Client: How can a nanobody grip a site that mixes greasy side chains and prolines with a charged helix? My target is a DUF4286 domain-containing protein from Mycobacteriaceae.

Target: MARGIIYLETRPVSPDRVDEYHKWYNDIHLAEICSVDGIVSARRFAPTDGEGPFIAIYELECDDLDAVVDRLGELGRSGKMSSLELLDMQTPPIPKVYREIGSYQK

Starting nanobody: QVQLVESGGGMVQPGGSLRLSCAASGFFFFLSVMSWVRRAPGKGPEWVSTIGYTNDNTNYADSVKGRFTISRDNAKNTLYLQMNSLKPEDTALYYCAAEESMRNKNHWGQGTQVTVSS

A model of the two together, with the target as the first chain:
Amino acid sequence: MARGIIYLETRPVSPDRVDEYHKWYNDIHLAEICSVDGIVSARRFAPTDGEGPFIAIYELECDDLDAVVDRLGELGRSGKMSSLELLDMQTPPIPKVYREIGSYQK
Amino acid sequence: QVQLVESGGGMVQPGGSLRLSCAASGFFFFLSVMSWVRRAPGKGPEWVSTIGYTNDNTNYADSVKGRFTISRDNAKNTLYLQMNSLKPEDTALYYCAAEESMRNKNHWGQGTQVTVSS
């Protein structure tokens, strides 16, 4: 069992659609991504002192993290995901996969 | 699995046109920088054109600028190359290439042949 994350920053497509972007992301998009086997949870973060970019972190637990990325790619082509029209694609999201190499729990 | 499958090649006379397509699967197409690269007989690979994440961010080799147009349809996961005013020197095997940022991998298709001759 390997653990990791997918990390990315996203931005709303425009300032007048920021509330729609957050609502869609939180109410729809996170659940769609987490429907992929091996993606076990997601959290989103805003800067404490400003607006955006907003971070999404997806927690991964799977024997093969690369297989999770493949399944996520298949989901993206399936036509089953909601539209990404609320994302700024001029400064596009650049997701990356990281493997856990250490941990601590108080 | 990642696949890039080119199509639309063929034989055409000088001055003619062809439209190449590249169908993508197995990765996030819309989050990939896409390119066309060609290999002419007896020559190494030659970069032709690159497109960023949208149709507004395109670059071309000097040899094709003004004649070729790269485009993408993210809803269909397809990359295109419209080739106009074709010349014999455009004869080559044309490859579709993707730079996938999530895994820091490059992906290549198997190519489609374009032959320009009278």
């Amino acid at each position: 069992m390997a653990r990791g994350i997918i990390y990315l920053e996203t931005r709303p497509v425009s300032p007048d659609r920021v509330d729609e972007y957050h609502k869609w992301y939180n109410d729809i998009h996170l659940a769609e991504i987490c429907s992929v086997d091996g993606i076990v949870s997601a959290r989103r973060f805003a800067p404490t002192d400003g607006e955006g970019p907003f971070i999404a972190i997806y927690e991964l637990e799977c024997d093969d993290l690369d297989a999770v990325v493949d399944r996520l790619g298949e989901l993206g082509r399936s036509g089953k995901m909601s539209s990404l029209e609320l994302l700024d694609m001029q400064t596009p999201p650049i997701p990356k996969v990281y493997r856990e190499i250490g941990s601590y729990q108080k | 699995q990642v696949q890039l499958v080119e199509s639309g090649g063929g034989m055409v006379q000088p001055g003619g046109s062809l439209r190449l397509s590249c169908a993508a699967s197995g990765f996030f197409f819309f989050l990939s920088v896409m390119s066309w690269v060609r290999r002419a007989p007896g020559k190494g690979p030659e970069w032709v054109s690159t497109i960023g994440y949208t149709n507004d961010n395109t670059n071309y080799a000097d040899s094709v600028k003004g004649r070729f147009t790269i485009s993408r349809d993210n809803a269909k996961n397809t990359l295109y190359l419209q080739m106009n005013s074709l010349k014999p020197e455009d004869t080559a095997l044309y490859y579709c290439a993707a730079e996938e940022s999530m895994r820091n991998k490059n992906h290549w298709g198997q190519g489609t042949q374009v032959t320009v001759s009278s």

Consultant: It has to cover the nonpolar surface while leaving charges paired or in water. All structures and binding effects here are computed predictions, with no laboratory measurement behind them.

Client: Take each binder substitution against the incumbent, the best design so far. What does E100→D in CDR3 do?

Consultant: It is predicted to be harmless but no improvement, so E100 stays. Glutamate grazes target V69, while the shorter aspartate has no stable partner. Binder F30 picks up target G76 and M81, and binder M102 trades target K96 for I6, without net benefit.

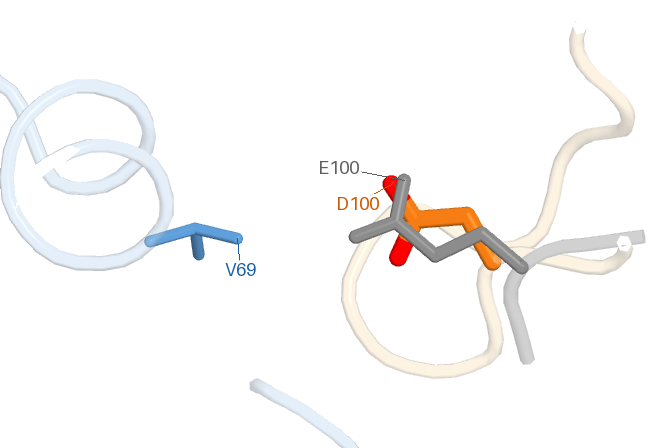
E100→D near target V69, with the old side chain gray, the new one orange and target residues blue. Here and below, any dashes link polar atoms that lie close in one sampled model; the text goes by what most predictions agree on, which may be fewer bonds.

Client: And R103→Y, in the same loop?

Consultant: Predicted binding is weaker. Arginine lies against target D66 and V69 and forms salt bridges with D66 and D70. Tyrosine has no reliable placement, plausibly because a neutral ring cannot replace that charge pairing.

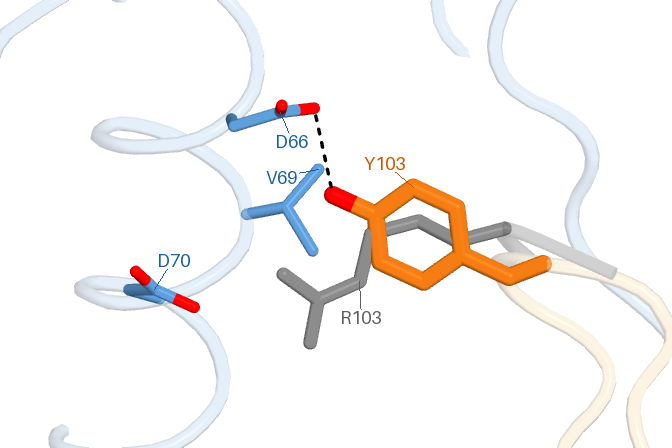
R103→Y with target D66, V69 and D70.

Client: What about L31→R in CDR1?

Consultant: This variant is a poorer predicted binder. Leucine rests on target P93 and P95, whereas arginine's position is uncertain. Those nonpolar rings probably offer little compensation for taking a charge out of water.

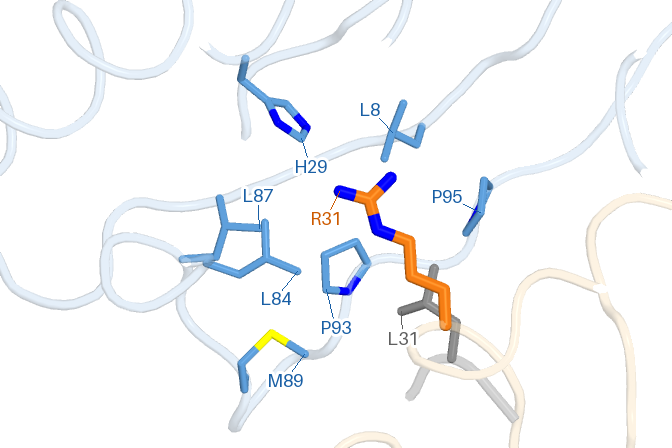
L31→R with target M89, P93 and P95.

Client: How does Y53→V in CDR2 fare?

Consultant: It is superior by the score and becomes the incumbent. Tyrosine contacts target P92; valine meets both P92 and M89, and binder M102 gains target I6. A compact, branched side chain may let this target loop settle closer.

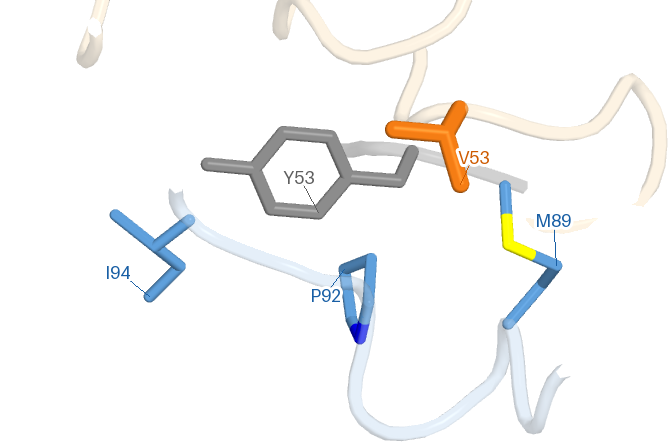
Y53→V with target M89, P92 and I94.

Client: With V53 in place, what of M102→L in CDR3?

Consultant: Predicted binding is far weaker. Methionine touches target I6, V69, P95, K96 and V97, and its backbone hydrogen-bonds to those of P95 and V97. Leucine cannot be placed with confidence. It is also hydrophobic, so methionine's flexible, unbranched shape may be what matters.

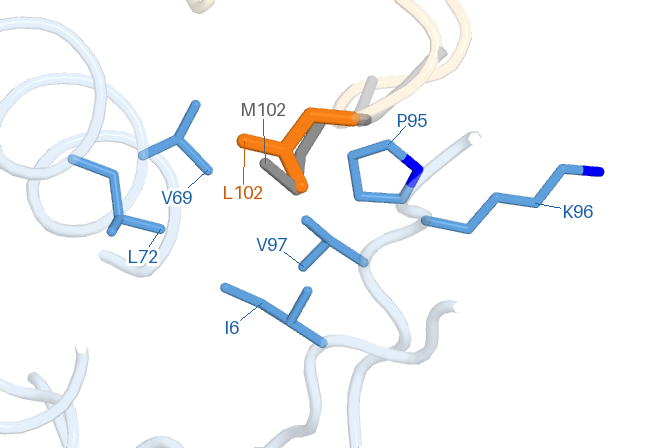
M102→L with target I6, V69, P95 and V97.

Client: And E100→D on this background?

Consultant: Here it is predicted to be helpful, and it is carried forward with V53. Aspartate again gives up the faint touch on target V69, while binder M102 loses its contact with target K96 and its backbone bond to V97. These contacts don't explain the gain, but a substitution's value evidently can depend on the surrounding sequence.

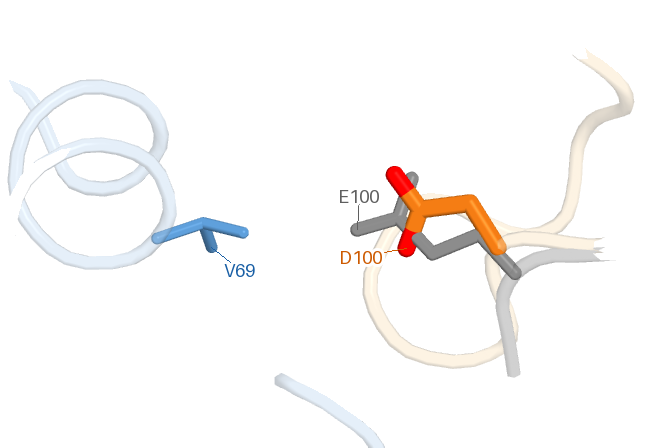
E100→D beside target V69.

Client: What happens with L31→W?

Consultant: The variant is far inferior by the score. Leucine now sits against target M89 as well as P93 and P95. Tryptophan finds no dependable position, suggesting that its double ring is too bulky there.

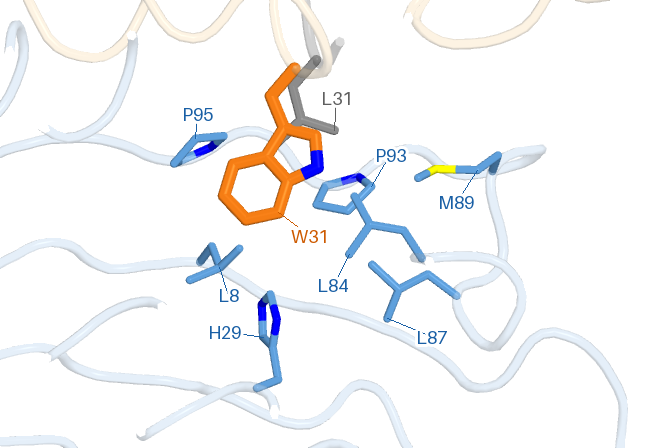
L31→W with target M89, P93 and P95.

Client: And V53→F?

Consultant: That makes a much poorer predicted binder. Phenylalanine keeps valine's contacts with target M89 and P92 and adds P93, so touching more is no guarantee of fitting better. With tyrosine also behind valine, this position seems ill suited to aromatic bulk.

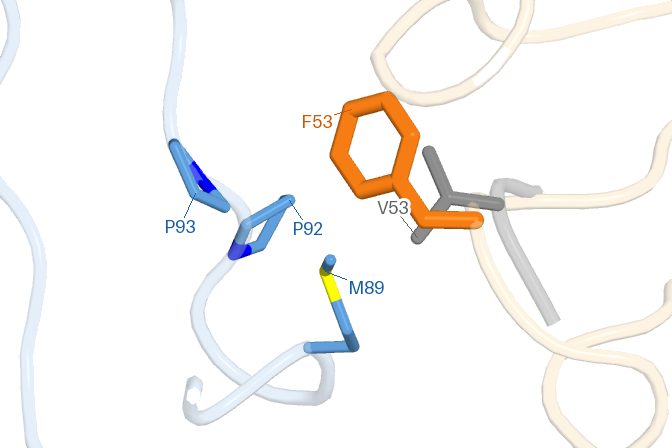
V53→F with target M89, P92 and P93.

Client: What does D56→S in CDR2 do?

Consultant: It is predicted to be very harmful. Aspartate hydrogen-bonds to target Q90, while serine makes no lasting contact, perhaps for lack of reach or charge. Binder F30 also loses target G76, and binder R103 loses its packing against target D66.

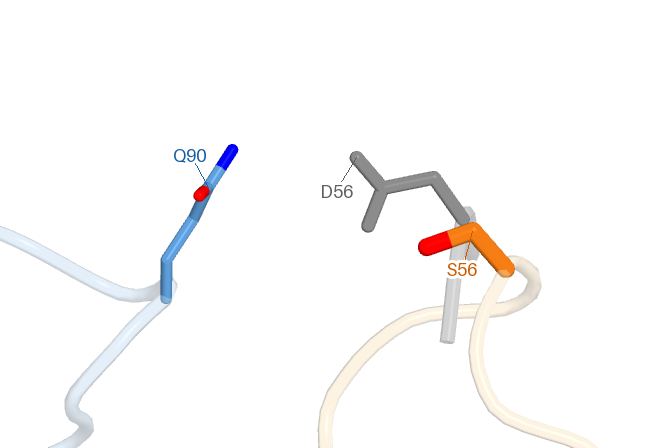
D56→S near target Q90.

Client: How about R103→S?

Consultant: Predicted binding is much weaker. Serine has no trustworthy placement where arginine bridges to target D66 and D70. Both a small and a large neutral replacement fall short, which points to a need for a long, positive side chain.

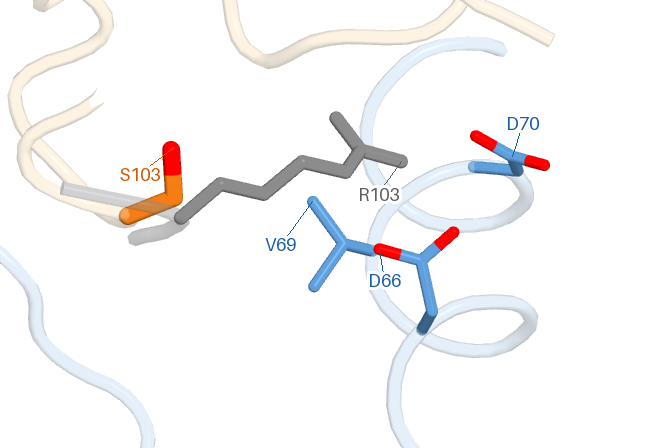
R103→S, laid onto the earlier design's pose, with target D66, V69 and D70.

Client: And D56→G?

Consultant: It is inferior by the score, so D56 stays. Glycine has no side chain to bond with target Q90 and holds no other steady contact. As with serine, losing that bond is a likely cost.

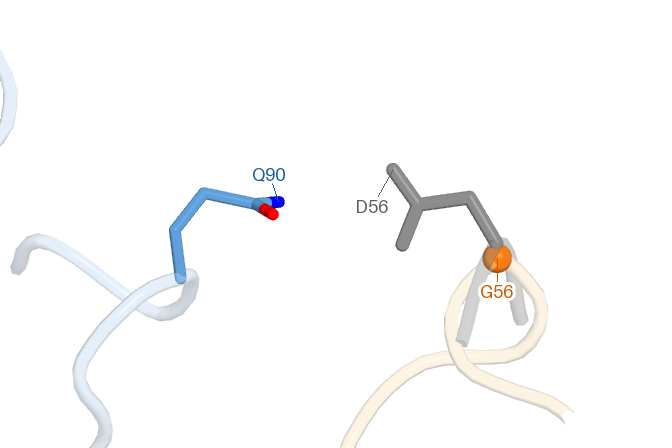
D56→G near target Q90.

Client: What about F30→I in CDR1?

Consultant: This is a better predicted binder, and I30 joins V53 and D100 in the incumbent. Phenylalanine contacts target G76 and L84. Isoleucine keeps only L84, but binder F28 gains target G76 and M81. The smaller residue may leave room for the neighbouring ring to lie against the target.

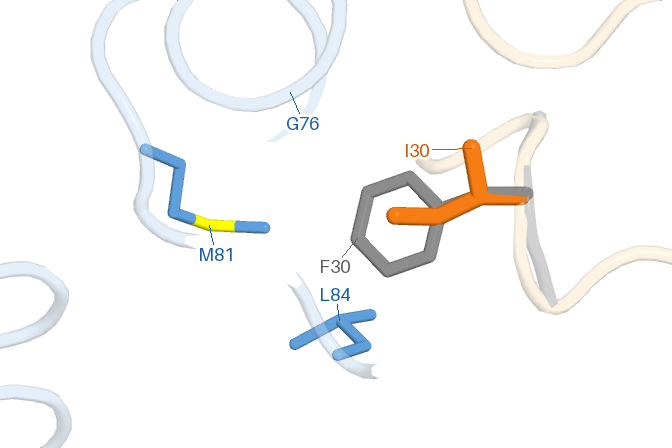
F30→I with target G76, M81 and L84.

Client: Next to that isoleucine, how does L31→F do?

Consultant: By the score, it is far inferior. Phenylalanine keeps target M89, P93 and P95 and adds L84 and L87. Elsewhere, new hydrogen bonds form to target R77 and G73, but binder F28 loses target G76 and M81, and binder S25 loses target R77. The larger ring may shift CDR1 out of a more favorable seat.

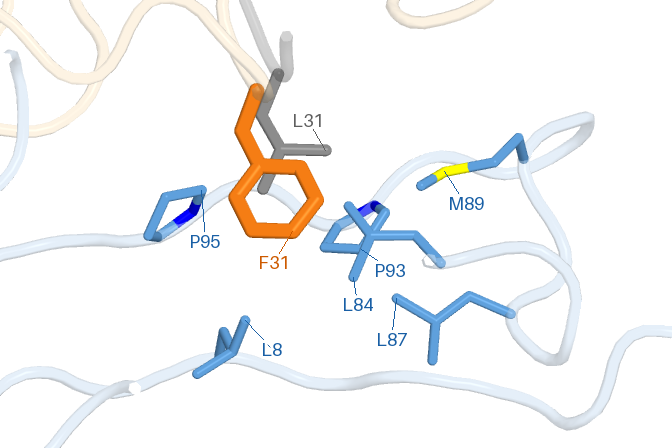
L31→F with target L84, L87, M89, P93 and P95.

Client: And L31→R on this incumbent?

Consultant: Predicted binding is far weaker. Leucine's packing against target M89, P93 and P95 gives way to an unresolved position for arginine. Its charge and length again seem mismatched to this nonpolar patch.

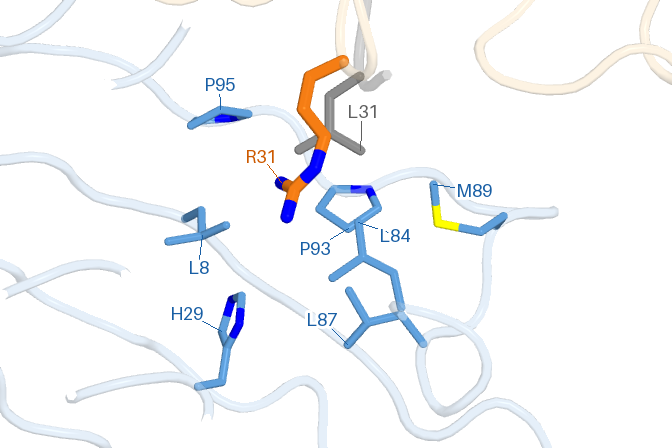
L31→R with target M89, P93 and P95.

Client: What does F27→A in CDR1 do?

Consultant: It is predicted to be very harmful. Phenylalanine only brushes target G73, and alanine brushes G73 and R77, so direct contacts explain little. Binder M102 does lose its backbone bond to target P95. The ring might support the binder's loop structure, though that is conjecture.

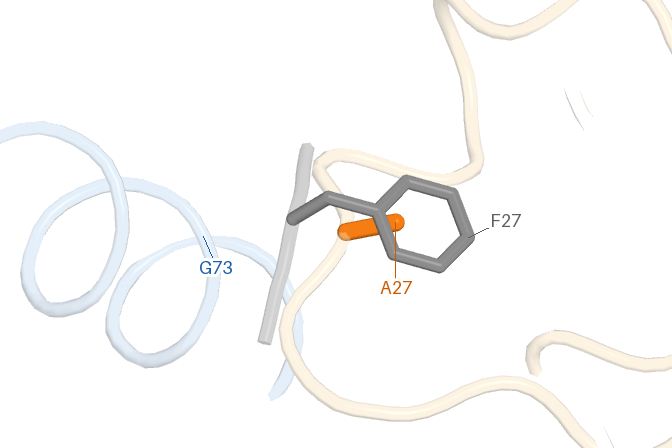
F27→A near target G73.

Client: And M102→Q?

Consultant: The result is a much poorer predicted binder. Methionine now nestles among target V69, L72, P95 and V97, with a backbone bond to P95, while glutamine cannot be positioned reliably. It has similar reach, but its polar amide is probably costly to bury.

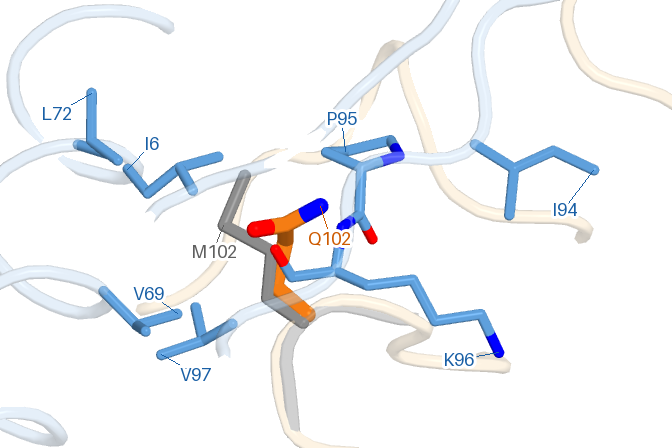
M102→Q, laid onto the earlier design's pose, with target V69, L72, P95 and V97.

Client: Which design comes out best overall?

Consultant: The one carrying F30→I, Y53→V and E100→D. It is a far better predicted binder than the start, with a confidently modelled interface.

Its sequence: QVQLVESGGGMVQPGGSLRLSCAASGFFFILSVMSWVRRAPGKGPEWVSTIGVTNDNTNYADSVKGRFTISRDNAKNTLYLQMNSLKPEDTALYYCAAEDSMRNKNHWGQGTQVTVSS

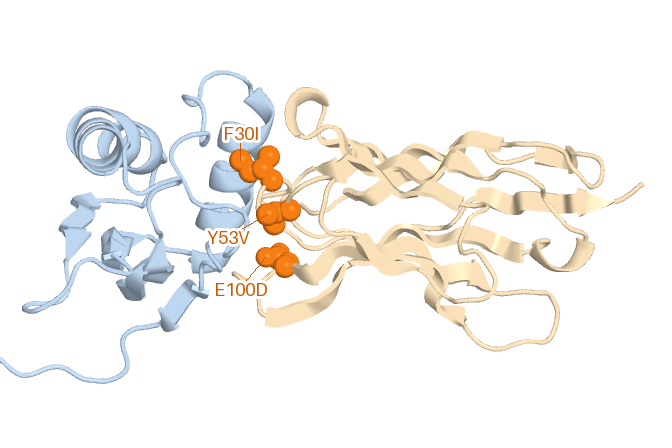
The final complex, with the target pale blue, the binder pale orange and side chains that differ from the start as orange spheres.

Client: So what does this target want from a binder?

Consultant: In CDR3, the predictions favor a flexible, nonpolar M102 against target V69, L72, P95 and V97, beside a positive R103 that pairs with target D66 and D70. Binder S101 and M102 also hydrogen-bond to the backbone of target P95.

Along the target's loops, they favor modest aliphatic side chains: binder I30 on target L84, binder L31 on target M89, P93 and P95, and binder V53 on target M89 and P92. The binder's F28 ring covers target L72, G76 and M81. They also favor keeping binder F27, D56 and D100, although none is a steady contact in the final model.

The changes to avoid in the binder are aromatic bulk at 31 or 53, arginine at 31, a branched or polar replacement at 102, loss of the charge at 103, and trimming the side chain at 27 or 56.